The starting design was a 72-residue helical minibinder that lay with its first helix across a DUF5689 domain-containing protein from Duncaniella. All structures and binding effects described here were computed, not measured.

Target sequence: MTYNNAEETPIEKVADIAAFIAKADKNPVIFSGNVEVIYQTGSYLFVKDNSGRLLIYGKIDQTYEPGDVIPGGFMGSYGTYGGEPQLTNPTGLQPATARNESAPRTIALSEITEANKFEYVAINGVNIASVNNRNITFQQGETTFAGYNQFYTTLPEEYENVTFNVTAIIGCYNGNLQVQPISIEKADSSSISEIGTDDNAPAEYFNLQGIRVENPENGLFIRRQGNKVSKVIIR

Starting binder: MEDLDGMDKADLIFKLHQLRLELDARERQLDALQQNQQGDSAQQQEQIQAAKQAIQDLKARIDRVEQKLQQQ

In silico complex, binder last:
């Protein structure tokens, strides 16, 4: 009578996000606590509980909405990307059992800190100072902040002198926080950014040297009406 | 990736995101190297070229996965 006494690693349990990160087990563990969905896009599933926020990354057959409560009992392994912990190779993710009220939290670029990591935010009234491939520089007043197009969100083709409202995840790569846009929309043009503009005001015309012209003829001119300035061709 | 024909839609989507994550890392590496390229070291130029080559390879692999997904 012969039997093998092979050593097997028991499947560990973790109760919450902080315990998962502290355990840092590259073998699968059972995540026993519930989590609430922050945001899901493709293989990215951002979740939270009372102990923190975490990225779940992998093949996810479920579709979740922000605020969904995922019951505990799923499994996954500890991993890192760009120095940030994540739960990888998730299995046993179940349908949500509840949905809490959820909306992106409004924040200014100047308020972003490590405490906002993986938070779903709304950043309103921003400009885009530059775009280089996936690297974005966002600006809000005197503050600039790095952005990264992590999710391949459609970027605006024209952004000079355009104000946007952005929803995003605050990501982190090699210790550097980044605004990772989910949506970038032009700010509502019904906002009064041209207070005191009188559409009946007389238009003024200037040549390209900035000299006022009373009767512009056959050429390219700068037209000013109130706060509106445009290039016009007169024939 | 070698056997994309054996993958279902969910597997292809996951493979696509894995490749995009690798591409993301290489693009970040290239950005860092180019911000310091005022140094003319041969080692730095080799690293830049290696990153560019890896990016091109990943983009081609991503294109193949995307084409397979469009056939779904």
């Amino acid at each position: 009578m012969t039997y093998n006494n092979a050593e097997e690693t028991p499947i560990e349990k973790v109760a919450d996000i902080a315990a998962f990160i502290a355990k840092a087990d590259k073998n699968p563990v059972i995540f026993s606590g519930n989590v609430e969905v922050i945001y899901q896009t493709g293989s990215y599933l951002f979740v939270k509980d009372n102990s923190g926020r975490l990225l779940i990354y992998g093949k996810i057959d479920q579709t979740y909405e922000p605020g969904d409560v995922i019951p505990g009992g799923f499994m996954g392994s500890y991993g890192t990307y760009g120095g940030e912990p994540q739960l990888t190779n998730p299995t046993g993710l179940q349908p949500a059992t509840a949905r809490n009220e959820s909306a992106p939290r409004t924040i200014a670029l100047s308020e972003i800190t490590e405490a906002n990591k993986f938070e779903y935010v709304a950043i309103n009234g921003v400009n885009i100072a530059s775009v280089n491939n996936r690297n974005i520089t966002f600006q809000q007043g005197e503050t600039t902040f790095a952005g990264y197009n992590q999710f391949y969100t459609t970027l605006p083709e024209e952004y000079e002198n355009v104000t946007f409202n952005v929803t995003a995840i605050i990501g982190c790569y090699n210790g550097n926080l980044q605004v990772q846009p989910i949506s970038i929309e032009k700010a509502d043009s019904s906002s009064i950014s041209e207070i005191g503009t009188d559409d009946n005001a007389p238009a003024e015309y200037f040549n390209l040297q900035g000299i006022r012209v009373e009767n512009p003829e056959n050429g390219l001119f700068i037209r000013r009406q109130g706060n509106k300035v445009s290039k016009v061709i007169i024939r | 990736m070698e056997d994309l024909d054996g993958m279902d839609k969910a597997d292809l989507i996951f493979k696509l995101h894995q490749l995009r994550l690798e591409l993301d890392a290489r693009e970040r590496q290239l950005d860092a190297l180019q911000q310091n390229q005022q140094g003319d070291s041969a080692q730095q130029q080799e690293q830049i070229q290696a990153a560019k080559q890896a990016i091109q390879d990943l983009k081609a692999r991503i294109d193949r996965v995307e084409q397979k997904l469009q056939q779904q």

At one end of the helix, the binder's Asp11 and Phe14 met a target loop bearing Gly58 and Lys59. In the middle, its Leu21 rested against the target's Tyr57 and Tyr81. Farther along, its Asp24 and Glu27 paired with the target's Arg134, while its Arg28 lay against the target's Tyr148 and Tyr173. Each mutant was built on the incumbent, the best design up to that point, and compared with it.

The first mutant combined Leu21→Asp, Asp24→Trp and Arg28→Glu, and its predicted affinity fell. It could not be placed reliably on the target. Putting acids against the target's tyrosines and a bulky ring in place of a short side chain may all have hurt, but their effects could not be separated.

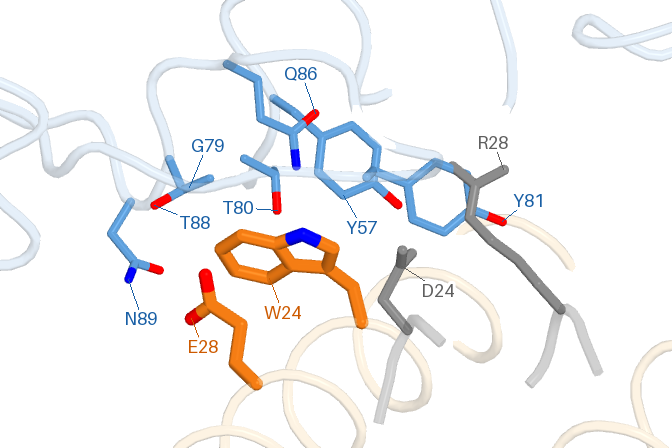
Asp24→Trp and Arg28→Glu, shown with target residues including Tyr57, Tyr81 and Gln86; in close-ups, old side chains are gray, new ones orange and target residues blue. These views use one predicted model apiece and draw its polar contacts as dashes; the text goes by what most predictions agree on, which may be fewer bonds.

Following Phe14→His, the binder was predicted to bind about as strongly as before. The histidine still touched the target's Lys59 but no longer Gly58, and the binder's Asp11 lost its salt bridge to that lysine. The smaller, more polar ring seemed tolerated, and the starting design stayed in place.

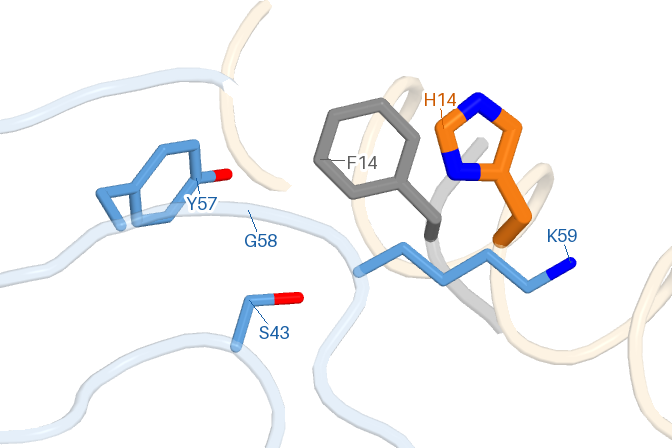
Phe14→His beside the target's Ser43, Gly58 and Lys59.

Carrying Phe14→His, Leu21→Arg and Gln49→Ala together, the binder was expected to attach more firmly. Arg21 kept the leucine's contact with the target's Tyr57 and Tyr81 and added a hydrogen bond to Gln86. His14 now hydrogen-bonded to the target's Ser43 and the backbone of Lys59, while position 49, on the second helix, made no lasting contact in either form. All three substitutions entered the incumbent.

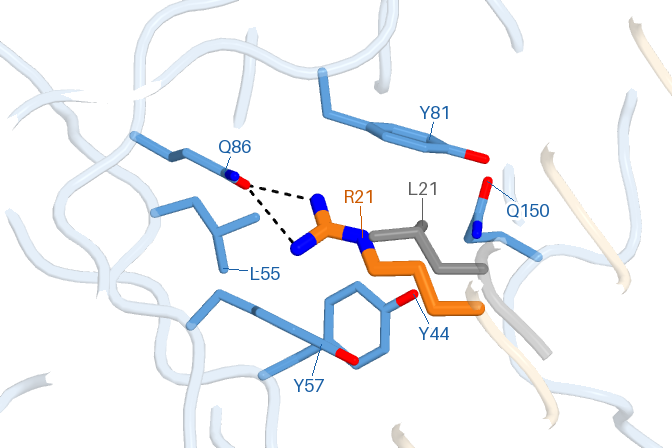
Leu21→Arg among the target's Tyr57, Tyr81 and Gln86.

With Arg21→Met, Ala25→Arg and Arg28→Pro, computed binding dropped far below the incumbent's, and no trustworthy bound arrangement emerged. Proline disrupts helices, and methionine could not replace arginine's hydrogen bond to the target's Gln86, though no single substitution could be blamed.

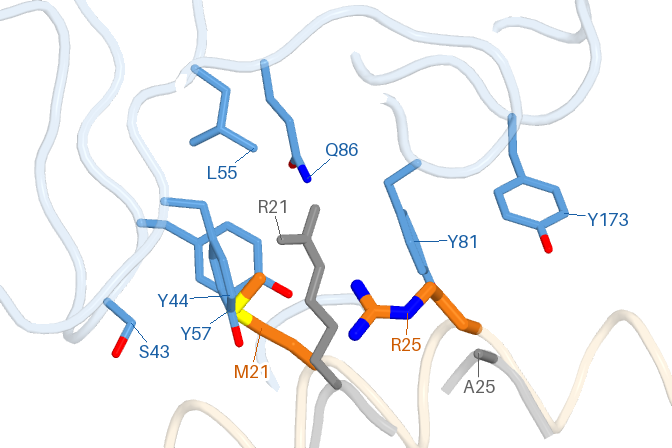
Arg21→Met and Ala25→Arg, laid onto the earlier design's pose, near the target's Tyr57, Tyr81, Gln86 and Tyr173.

According to the structural model, Asp11→Tyr left binding roughly unaffected. The salt bridge to the target's Lys59 disappeared and the tyrosine found no stable partner, while the binder's His17 gained a hydrogen bond to the target's Ser43. The salt bridge appeared dispensable, but Asp11 was retained.

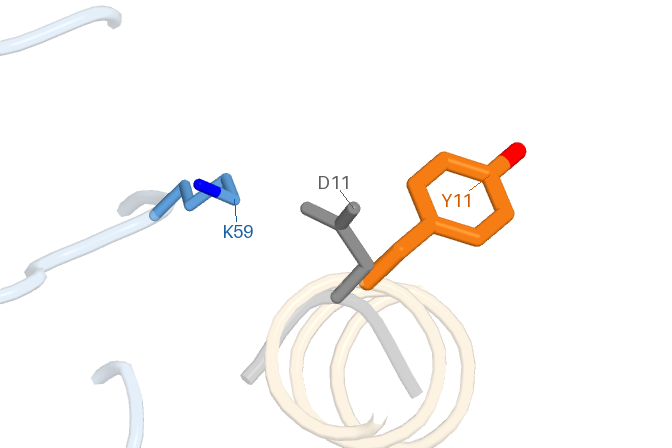
Asp11→Tyr next to the target's Lys59.

Grafting Arg21→Leu onto the incumbent loosened its predicted grip. Leucine still lay against the target's Tyr57 and Tyr81 but could not bond to Gln86, and the binder's His14 lost hold of the target's Ser43 and Gly58. This reversal isolated a contribution from Arg21, which stayed. Arginine probably suited the site because its long stem could lie against the rings while its tip reached a polar partner.

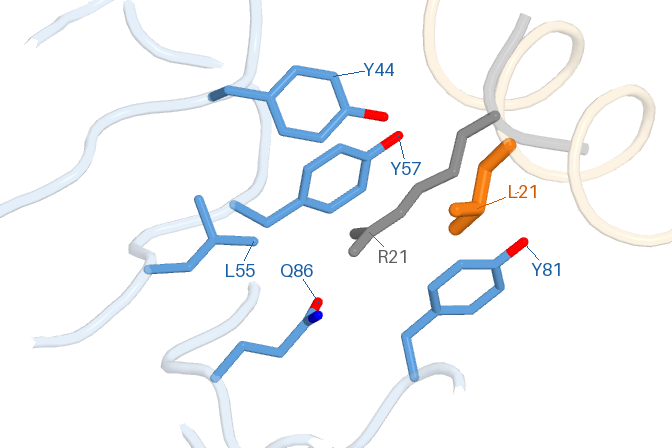
Arg21→Leu with the target's Tyr57, Tyr81 and Gln86.

When the binder carried Ala25→Asp, its predicted affinity rose. Alanine had only grazed the target's Tyr81, whereas aspartate hydrogen-bonded to the target's Tyr173, whose hydroxyl is a natural partner for a carboxylate. The binder's His17 and Gln18 also gained contacts with the target's Tyr57. These gains apparently outweighed a lost bond from the binder's Asp24 to Tyr81 and the approach of its Asp8 to the target's like-charged Asp61. Asp25 joined the incumbent.

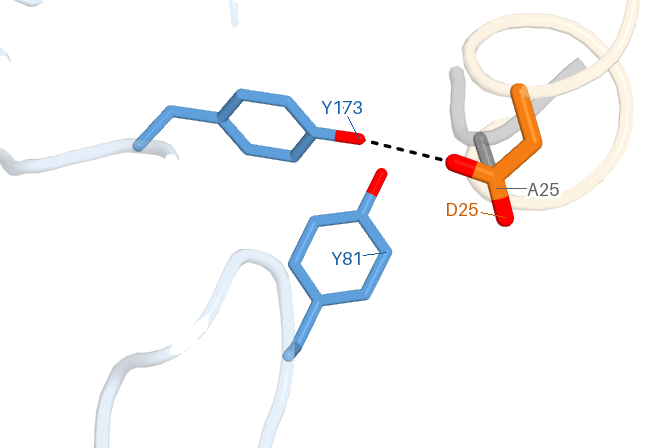
Ala25→Asp beside the target's Tyr81 and Tyr173.

Following Arg28→His, modelled binding was weaker. Histidine touched the same target rings, Tyr148 and Tyr173, although the binder's distant Ala10 lost contact with the target's Asp61. The contacts offered no clear explanation; perhaps arginine's longer, charged side chain fitted the rings better. Arg28 was kept.

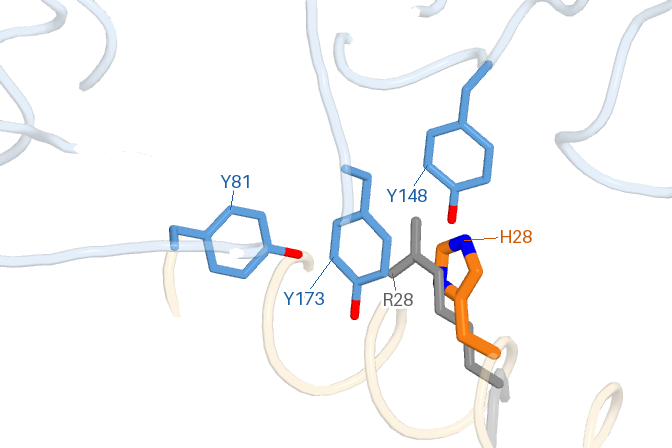
Arg28→His against the target's Tyr148 and Tyr173.

With Gln18→His, the binder was expected to attach with about equal firmness. Position 18 bonded to the target's Tyr57 through its backbone, which either residue could do. The binder's His14 lost a hydrogen bond to the target's Ser43 at little apparent cost, and the incumbent stood.

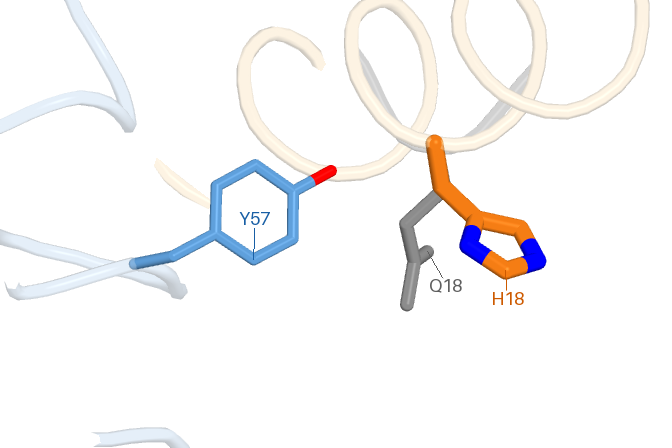
Gln18→His beside the target's Tyr57.

For the mutant combining His14→Phe, Arg21→Leu and Asp25→Ala, expected binding fell far short of the incumbent's. Restoring these starting residues preserved much of the packing but removed hydrogen bonds to the target's Ser43, Tyr44, Gln86 and Tyr173. The loss agreed with the single substitutions at positions 21 and 25, and suggested that nonpolar contact alone served this surface poorly.

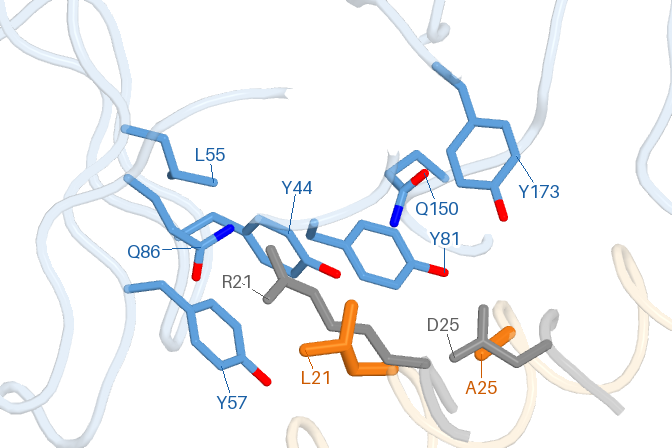
Arg21→Leu and Asp25→Ala near the target's Tyr44, Tyr57, Tyr81, Gln86 and Tyr173.

In the model, Glu27→Ser made little difference to binding. Serine gave up the hydrogen bond to the target's Asn133 and the salt bridge to Arg134, while the binder's Arg28 gained a hydrogen bond to the target's Tyr173. Charge pairs exposed to water often contribute little, which may have applied here. Glu27 remained.

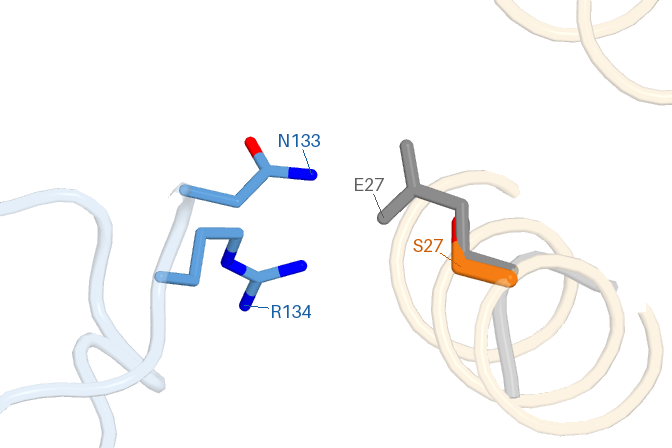
Glu27→Ser near the target's Asn133 and Arg134.

Introducing Ile13→Gln loosened the predicted grip sharply. Isoleucine had nestled against the target's Gly42, whereas glutamine merely brushed Ser43. Glycine leaves its backbone uncovered, and a branched nonpolar side chain may have fitted there better than a flexible amide. The penalty was larger than this modest contact suggested, and Ile13 stayed.

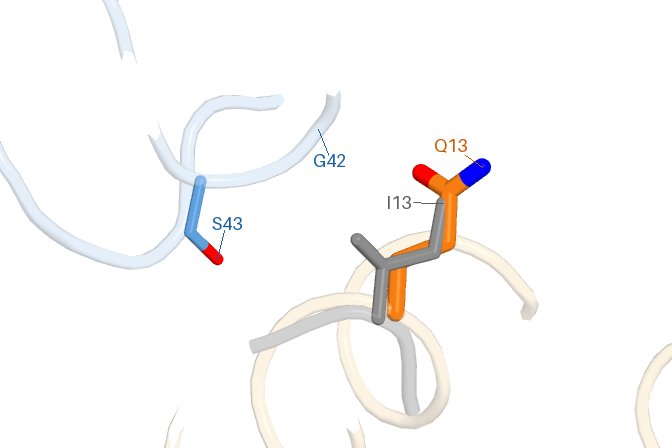
Ile13→Gln beside the target's Gly42 and Ser43.

With Asp8→Leu, Gln18→Leu and Asp24→Glu, predicted affinity fell steeply. Leu8, in a binder loop, lost the salt bridge to the target's Lys59, while Leu18 added packing against Tyr57. Glu24 traded the salt bridge to the target's Arg134 for contacts with Tyr81, Gln150 and Tyr173. The binder's Glu27 also lost its pairing with Arg134, and its Arg28 left the target's Tyr148. The longer acid may have displaced its neighbours, but its role was not isolated.

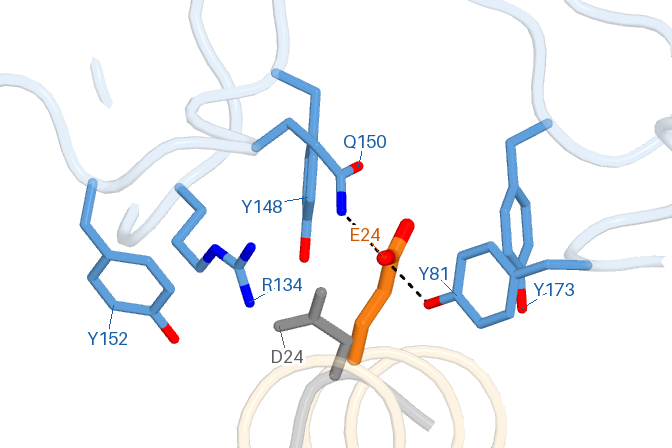
Asp24→Glu among the target's Tyr81, Arg134, Tyr148, Gln150 and Tyr173.

Following Asp24→Gly, the binder was predicted to bind far more strongly. Aspartate had formed a salt bridge with the target's Arg134 and a hydrogen bond with Tyr148; glycine scarcely reached either, and the binder's Glu27 lost its salt bridge too. Yet the binder's His14 and His17 gained contacts with the target's Ser43, and its Gln18 settled against the target's Tyr57. Removing the side chain may have relieved crowding or the cost of burying a charge, consistent with the poorer mutants containing tryptophan or glutamate here. Gly24 entered the incumbent.

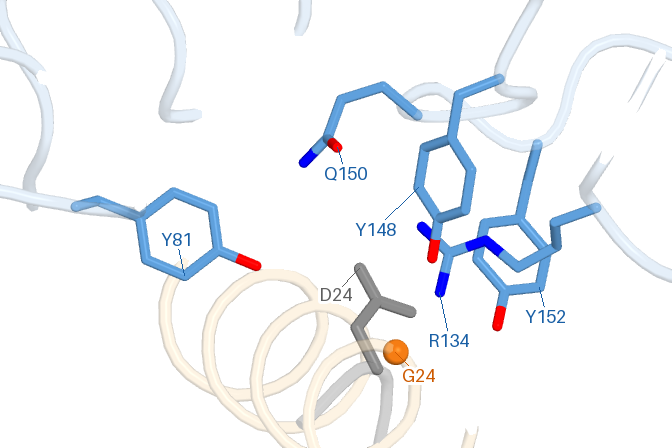
Asp24→Gly near the target's Tyr81, Arg134 and Tyr148.

On this new background, Gln18→His left expected binding about level. Histidine kept the backbone bond to the target's Tyr57 and added one from its side chain, but the binder's His17 lost contacts with Tyr57 and the target's Ser43. The changes seemed to cancel, and Gln18 was retained.

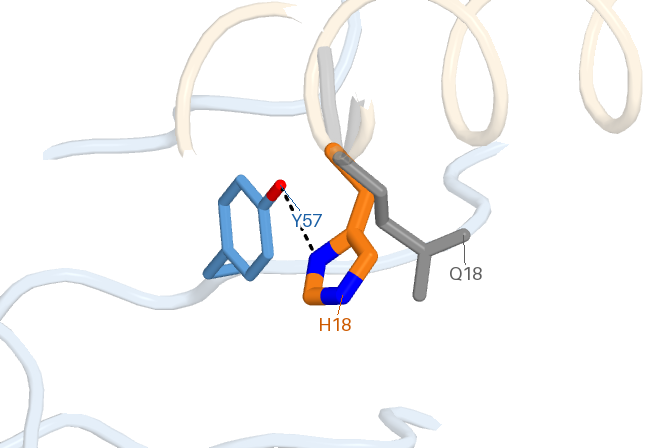
Gln18→His beside the target's Tyr57, in the binder carrying Gly24.

The best design overall carried Phe14→His, Leu21→Arg, Asp24→Gly, Ala25→Asp and Gln49→Ala. Its interface was modelled with confidence, and its predicted binding was far stronger than the starting design's.

Final binder: MEDLDGMDKADLIHKLHQLRRELGDRERQLDALQQNQQGDSAQQQEQIAAAKQAIQDLKARIDRVEQKLQQQ

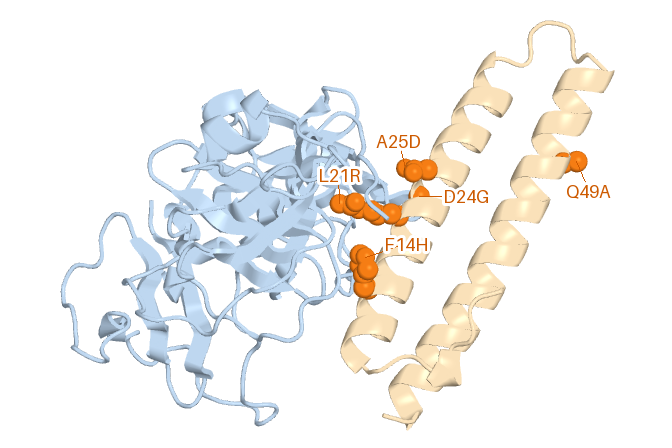
The final complex, with the target pale blue, the binder pale orange and side chains that differ from the start as orange spheres.

For this target, the predictions favored a helix that combined packing with well-placed polar groups. They favored nonpolar Ile13 against the target's Gly42, long Arg21 reaching past Tyr57 and Tyr81 to Gln86, a short acid at position 25 for Tyr173, and Arg28 against Tyr148 and Tyr173. At position 24, they favored no side chain at all. The binder's His14 and His17 engaged the target around Ser43 and Tyr57, although His14 brought no gain alone and His17 was never varied. Positions 11, 18 and 27 tolerated the single substitutions tried, and Ala49 had no demonstrated benefit.

The predictions argued against glutamine at 13, leucine at 21, histidine at 28 and, less directly, larger residues at 24 or proline within the helix. They also cautioned against preserving a salt bridge for its own sake, since the largest predicted gain came with the loss of the pairings to the target's Arg134.